Scientist: The target is a DUF1540 domain-containing protein from unclassified Candidatus Epulonipiscium.

Target sequence: MPRLICNVDTCGHHYDSLCGLNSIGITGSSATTDSETKCSNFITYAGASNSMTGGSLNLDVQCQAVNCTHNERQKCQADFISIAGINAFTESDTECSGFCPK

Starting nanobody: DVQLVESGGGLVQAGGSLGLSCAASGTDSSDDLMGWYRQAPGKQREMVATSASDGTALYADSAKGRFTISRDNAKNTVYLQMNSLKPEDTAVYYCNYIVLLYGGTARTYWGQGTQVTVSS

Structure prediction before any mutation:
């Protein structure tokens, strides 16, 4: 389970540089660059519903980006990653900064 | 209770260098992150660099090649060496400490901030 820093402070799951979820999904099965990946759990703050009592440092990351060297059977095996997307409005404005092409 | 004490900010000319430090006290964790974030007026706070206790580091694209993060684990202190400074680096720089709590959640602590101003 990677350690995860979340820089998407417009996401309803964002908690103080962390994600309030225990598991996230990364999409981009055809991705060749990090900008072609997305966090599929992004939601707007309005209407967000969660059980946030704190953030998670280690997350289960399910990843569709099979061209990433860290992807093993659709799970991320990286040690340390971040999700980027300052001022994101939709999940398409987010990306996995840990993406490393084969 | 965790306390973060930042130092090293100030005024510097473009092209100059500045070193920041942040000492953490009141912690006994070996599985933590220490880092630097910055916030310019009218902008959202953004990560600059983060270091794990094992020395693994992440850098924002804007910091790569110019800034170096390092840690002294014995002093529980994180450093940011900033070189080739530009006016767009002007911001309040915040020390950040993230520690894994008993029971599996993490907690984030912030310093008071130190002003870095880069004049043209």
């Amino acid at each position: 389970m990677p350690r995860l820093i979340c820089n998407v402070d417009t996401c309803g799951h964002h908690y103080d540089s962390l994600c309030g979820l225990n598991s996230i999904g990364i999409t981009g099965s055809s991705a060749t660059t990090d900008s072609e990946t997305k966090c599929s759990n992004f939601i707007t703050y309005a209407g967000a519903s969660n059980s946030m009592t704190g953030g998670s440092l280690n997350l289960d990351v399910q990843c569709q980006a099979v061209n990433c060297t860290h992807n093993e059977r659709q799970k991320c095996q990286a040690d340390f990653i971040s999700i980027a997307g300052i001022n994101a409005f939709t999940e398409s404005d987010t990306e996995c900064s840990g993406f490393c092409p084969k | 209770d965790v306390q973060l004490v930042e130092s090293g900010g100030g005024l510097v000319q473009a092209g100059g260098s500045l070193g920041l430090s942040c000492a953490a006290s009141g912690t006994d964790s070996s599985d933590d992150l220490m880092g630097w974030y910055r916030q310019a007026p009218g902008k959202q706070r953004e990560m600059v660099a983060t270091s794990a206790s094992d020395g693994t580091a992440l850098y924002a694209d804007s910091a790569k090649g110019r800034f170096t993060i390092s840690r002294d684990n014995a002093k529980n202190t994180v450093y940011l060496q900033m070189n080739s400074l530009k006016p767009e680096d002007t911001a309040v720089y915040y020390c950040n400490y993230i520690v894994l709590l008993y029971g599996g959640t993490a907690r984030t602590y912030w310093g008071q901030g130190t002003q870095v101003t880069v004049s043209s």

Colleague: All structures and binding outcomes here are computed predictions, not laboratory measurements.

Scientist: Numbering sequentially along each chain, the binder's Thr56 in CDR2 rests against target Phe80. Which direction does predicted binding move with T56I?

Colleague: Upward, making this the current lead. Ile56 keeps Phe80 and also reaches target Asp79, so its extra hydrocarbon surface probably helps.

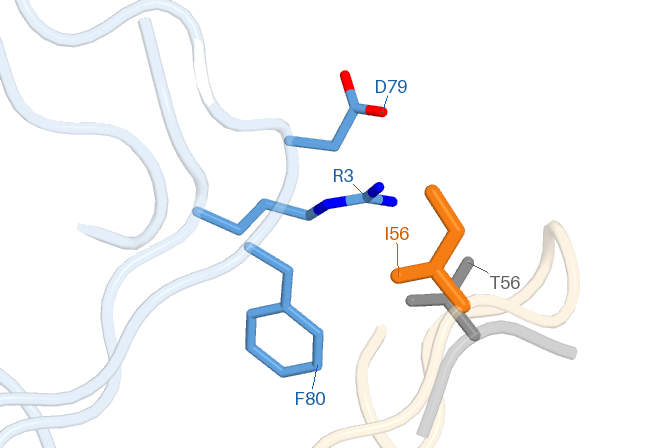
T56I near target Arg3, Asp79 and Phe80, with the old side chain gray, the new one orange and target residues blue. These views use one predicted model apiece and draw its polar contacts as dashes; some don't hold up in repeat predictions, and the text doesn't count them.

Scientist: Thr50 in CDR2 touches target Phe80, and Leu100 in CDR3 touches target Leu57. Does T50R/L100P strengthen predicted binding?

Colleague: No, it gets far weaker, with no reliable placement on the target. Arginine may crowd a hydrophobic patch, or proline may distort CDR3.

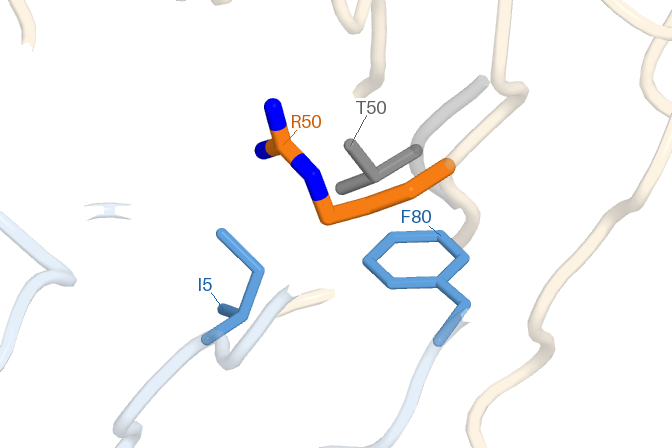
T50R beside target Ile5 and Phe80.

Scientist: In CDR3, Thr105 grazes target Gly54 and Gly55, while Ala106 touches target Leu57 and hydrogen-bonds to Gly55, backbone to backbone. Could T105S/A106L weaken the interaction?

Colleague: Unlikely; it should stay similar, so the current lead stands. Leu106 still touches Leu57, but the backbone bond goes, as do hydrogen bonds to target Asp16, and Ser105 makes no lasting contact. New packing on target Arg3, Ile5 and Leu57 may compensate.

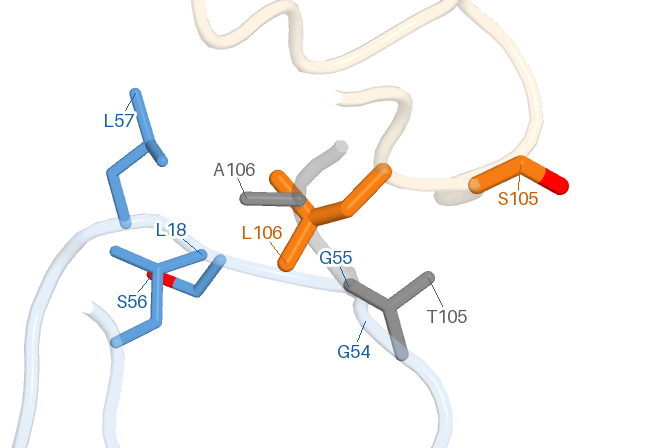
T105S/A106L near target Gly54, Gly55, Ser56 and Leu57.

Scientist: Leu58 in CDR2 lies against target Phe80 and Ile81, and Leu100 against target Leu57. Does L58M/L100I reduce predicted binding?

Colleague: Yes, it does. Both replacements keep those partners, so the contacts explain little, though binder Asp61 now approaches target Glu95 and may repel it.

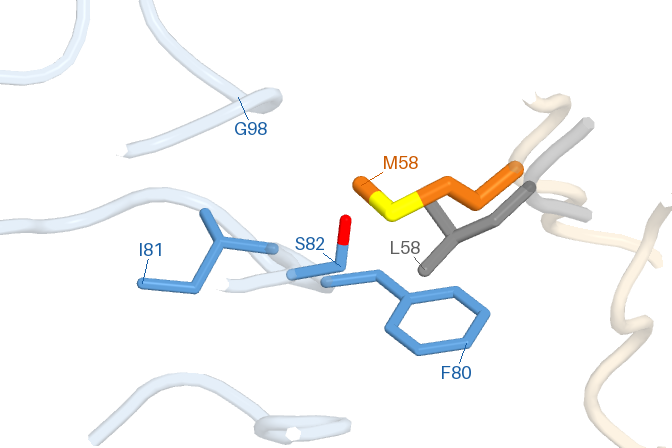
L58M beside target Phe80, Ile81 and Ser82.

Scientist: Leu33 in CDR1 nestles against target Ile5, Leu57 and Phe80, while Ile56 touches target Asp79 and Phe80. Which way does binding move with L33Q/I56L?

Colleague: Sharply downward in the prediction, with no convincing bound arrangement. A polar amide may suit that greasy cluster poorly, but I56L could contribute too.

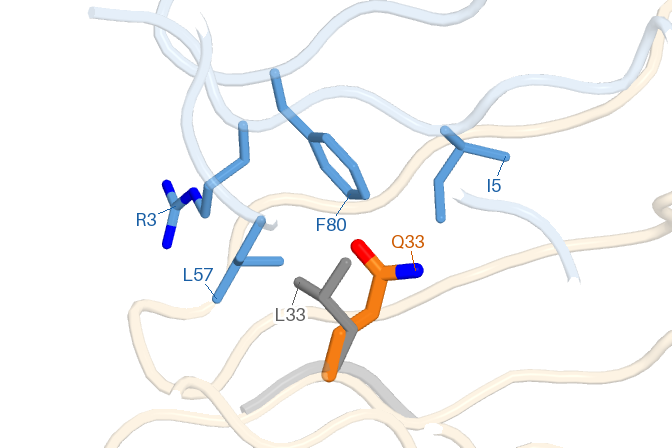
L33Q overlaid on the earlier design's pose, near target Arg3, Ile5, Leu57 and Phe80.

Scientist: Asp54 in CDR2 forms a salt bridge with target Arg3. Does D54H strengthen binding?

Colleague: No, predicted binding gets weaker. His54 only brushes Arg3, which pairs with binder Asp31 instead. Histidine probably gives up the charge attraction without offering a useful contact of its own.

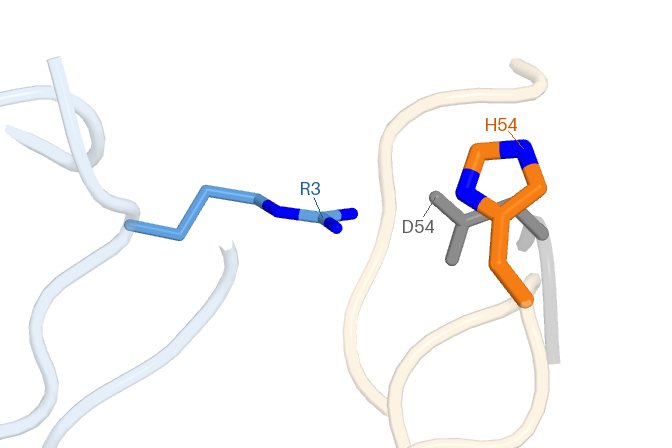
D54H beside target Arg3.

Scientist: Ala52 in CDR2 only just reaches target Arg3 and Phe80. Could A52R weaken the interaction?

Colleague: Yes, it likely weakens it greatly, and the modelled docking becomes uncertain. A long, positive side chain probably lacks room here and repels Arg3.

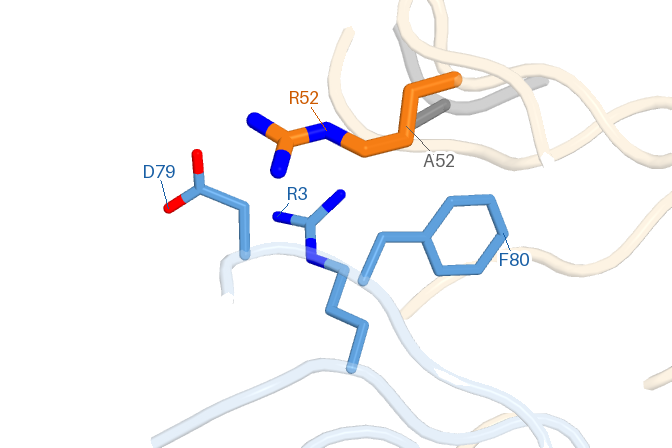
A52R near target Arg3, Asp79 and Phe80.

Scientist: In CDR3, Asn96 grazes target Ser17 and Ile98 contacts target Leu18. Does N96Y/I98F reduce predicted binding?

Colleague: Yes, severely, leaving no dependable complex. Two aromatic rings may overfill this space, though neither is tested alone.

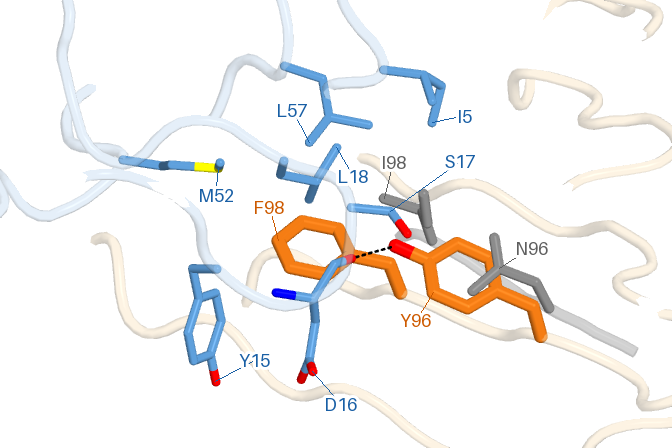
N96Y/I98F near target Asp16, Ser17, Leu18 and Leu57.

Scientist: Back to Leu33, which sits against target Ile5, Leu57 and Phe80. Where does L33R take predicted binding?

Colleague: Far downward, with no trustworthy binding geometry. This single mutation suggests that the hydrophobic cluster, with target Arg3 nearby, tolerates a positive charge badly.

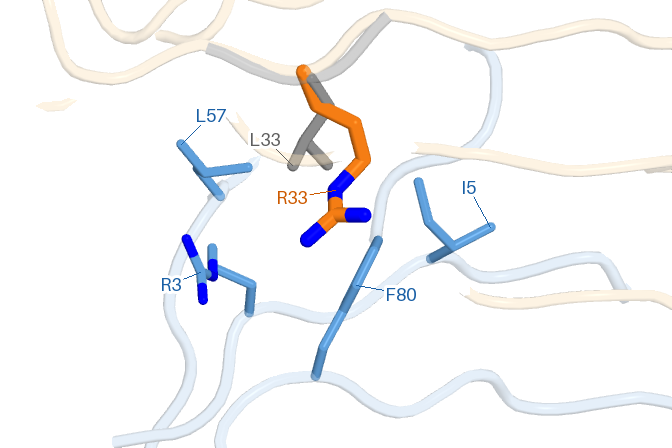
L33R superimposed on the earlier design's pose, near target Arg3, Ile5, Leu57 and Phe80.

Scientist: Ala106 touches target Leu57 and shares a backbone hydrogen bond with target Gly55. Does A106G strengthen binding?

Colleague: Yes, it is predicted to, and it joins T56I in the current lead. Gly106 loses the Leu57 contact but keeps the Gly55 bond. Binder Gly104 gains backbone bonds to target Leu57 and Asn58, and Ile98 now meets Leu57. Glycine's flexibility probably lets CDR3 settle along this target loop.

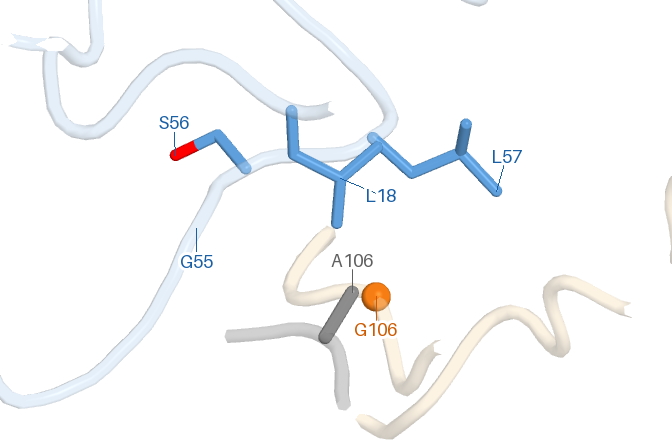
A106G near target Gly55, Ser56 and Leu57.

Scientist: Asp54 pairs with target Arg3, and Ile56 leans on target Asp79 and Phe80. Could D54S/I56S weaken the interaction?

Colleague: Unlikely; the prediction is stronger binding, so both enter the current lead. The Asp54 salt bridge disappears, but both serines hydrogen-bond to Asp79, and Ser56 still touches Phe80. Two small hydroxyl donors seem to suit that carboxylate, although their contributions cannot be separated.

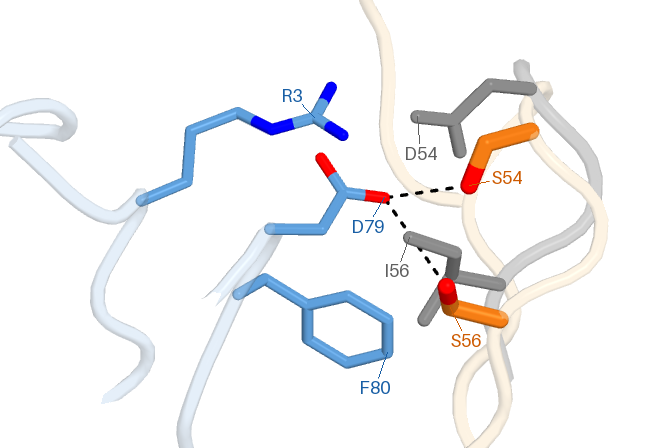
D54S/I56S near target Arg3, Asp79 and Phe80.

Scientist: Val99 in CDR3 has only glancing contact with target Leu57. Does V99G reduce predicted binding?

Colleague: Yes, it reduces it. Gly99 still skims Leu57, but binder Ile98 loses target Leu18, Leu100 loses target Asn58, and Gly104 loses its bond to Leu57. Valine probably braces the loop for its neighbors.

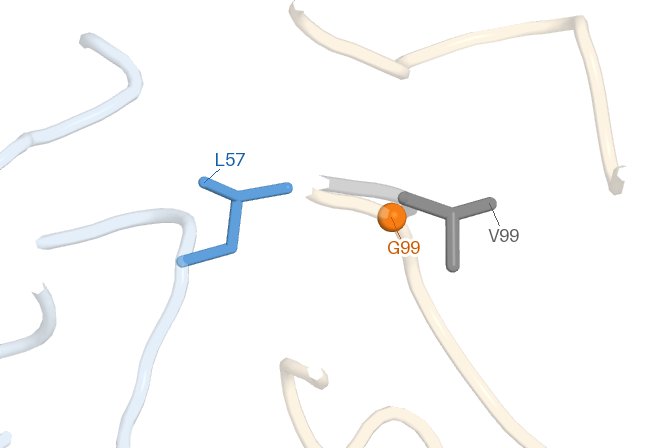
V99G beside target Leu57.

Scientist: Thr50 now touches target Ile5 and Phe80, while Ser56 hydrogen-bonds to target Asp79 and touches Phe80. Which direction does binding move with T50F/S56L?

Colleague: Downward, according to the prediction. Phe50 keeps Ile5 but loses Phe80, and Leu56 retains both neighbors without the hydrogen bond. Either loss could matter.

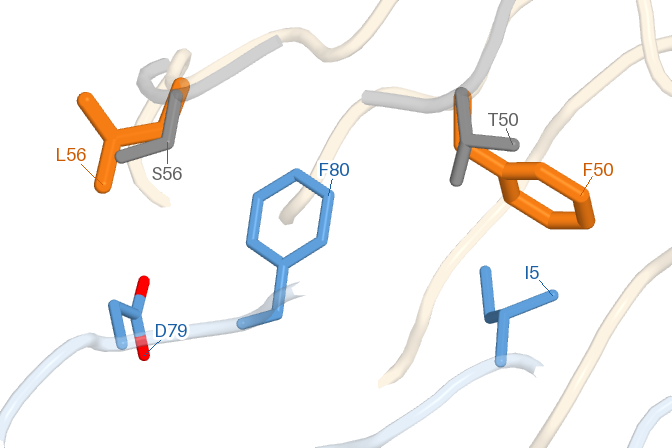
T50F/S56L near target Ile5, Asp79 and Phe80.

Scientist: Leu33 now contacts target Arg3, Ile5 and Phe80, and Asn96 lightly touches target Ser17. Does L33M/N96E strengthen binding?

Colleague: No, predicted binding is much weaker, with no credible docked position. Glutamate may be repelled by nearby target Asp16, or methionine may fit the hydrophobic cluster poorly.

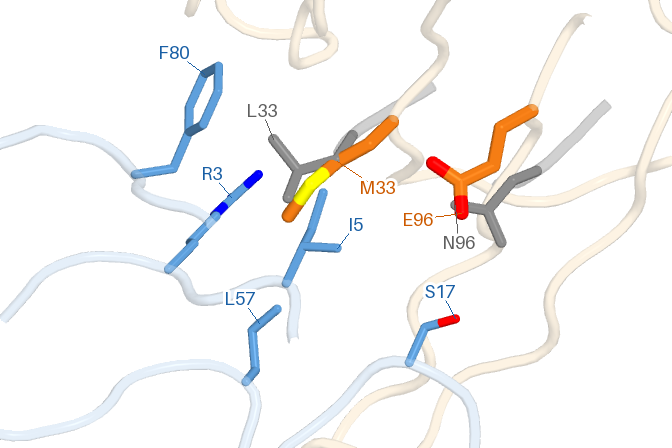
L33M/N96E near target Arg3, Ile5, Ser17, Leu57 and Phe80.

Scientist: Leu33 has those same partners, and Thr105 skims target Gly55, Ser56 and Leu57. Could L33V/T105R weaken the interaction?

Colleague: Unlikely; it should strengthen it, and this candidate becomes the current lead. Val33 sits against target Leu57 and Phe80, while Arg105 remains peripheral. Binder Tyr37 switches its hydrogen bond from target Asn7 to Ser17, and Met47 reaches Asn7. A compact hydrophobic residue may seat better, but arginine could share the credit.

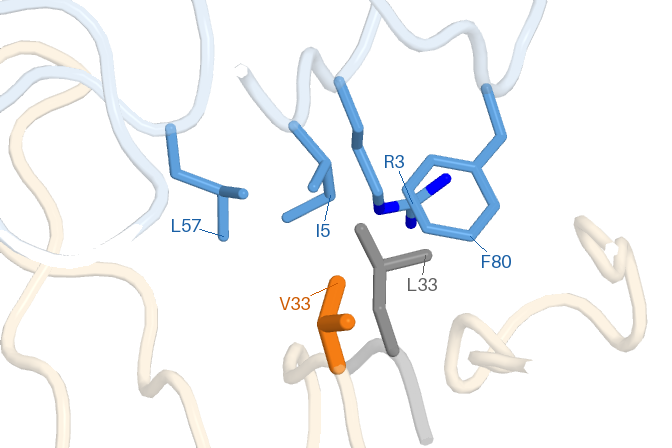
L33V near target Arg3, Ile5, Leu57 and Phe80.

Scientist: Binder Ser56 bonds to target Asp79 and touches Phe80, while Arg105 brushes the target's Gly55 to Leu57 stretch. Does S56N/R105P reduce predicted binding?

Colleague: Yes, greatly. Asn56 keeps the Asp79 bond but loses Phe80, and Pro105 grazes only Gly55. Binder Ile98 also loses Leu57, and Tyr37 its bond to target Ser17. Proline may bend CDR3 unfavorably, though asparagine could also be responsible.

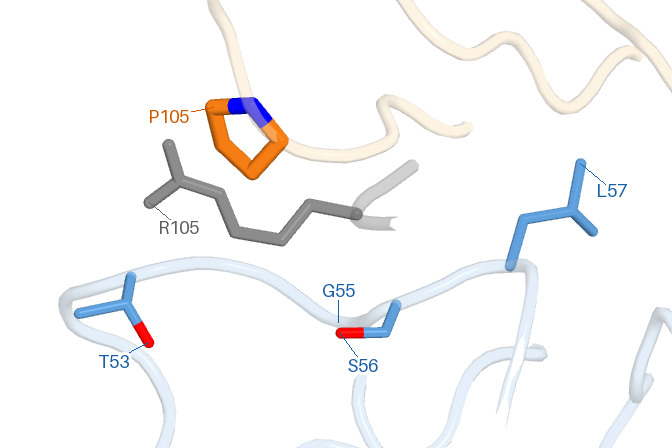
R105P near target Thr53, Gly55, Ser56 and Leu57.

Scientist: Which candidate is best overall?

Colleague: The one carrying L33V/D54S/T56S/T105R/A106G relative to the start. It is predicted to bind far better than the starting nanobody, with a confidently modelled interface.

Its sequence: DVQLVESGGGLVQAGGSLGLSCAASGTDSSDDVMGWYRQAPGKQREMVATSASSGSALYADSAKGRFTISRDNAKNTVYLQMNSLKPEDTAVYYCNYIVLLYGGRGRTYWGQGTQVTVSS

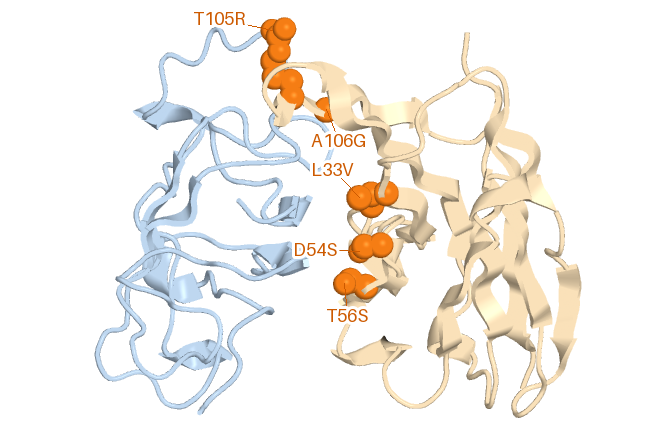
The final complex, with the target pale blue, the binder pale orange and side chains that differ from the start as orange spheres.

Scientist: So what does this target want from a binder?

Colleague: The predictions favor compact, uncharged side chains around target Phe80 and Leu57. Binder Val33, Thr50, Ala52 and Leu58 cover Phe80, while Val33, Ile98 and Leu100 meet Leu57. At the edge, they favor serines at binder positions 54 and 56 for target Asp79, with Asp31 balancing target Arg3.

In CDR3, they favor glycine at 106, which goes with Gly104 bonding to the target's backbone, and a supporting valine at 99. Binder Thr108 and Trp110 hydrogen-bond to target Asp16, and Tyr37 to Ser17.

They disfavor arginine at binder positions 33 and 52, histidine at 54 and glycine at 99. Bulky residues at 50, 96 and 98, glutamine or methionine at 33, glutamate at 96 and prolines in CDR3 also look risky, though that evidence comes only from paired mutations.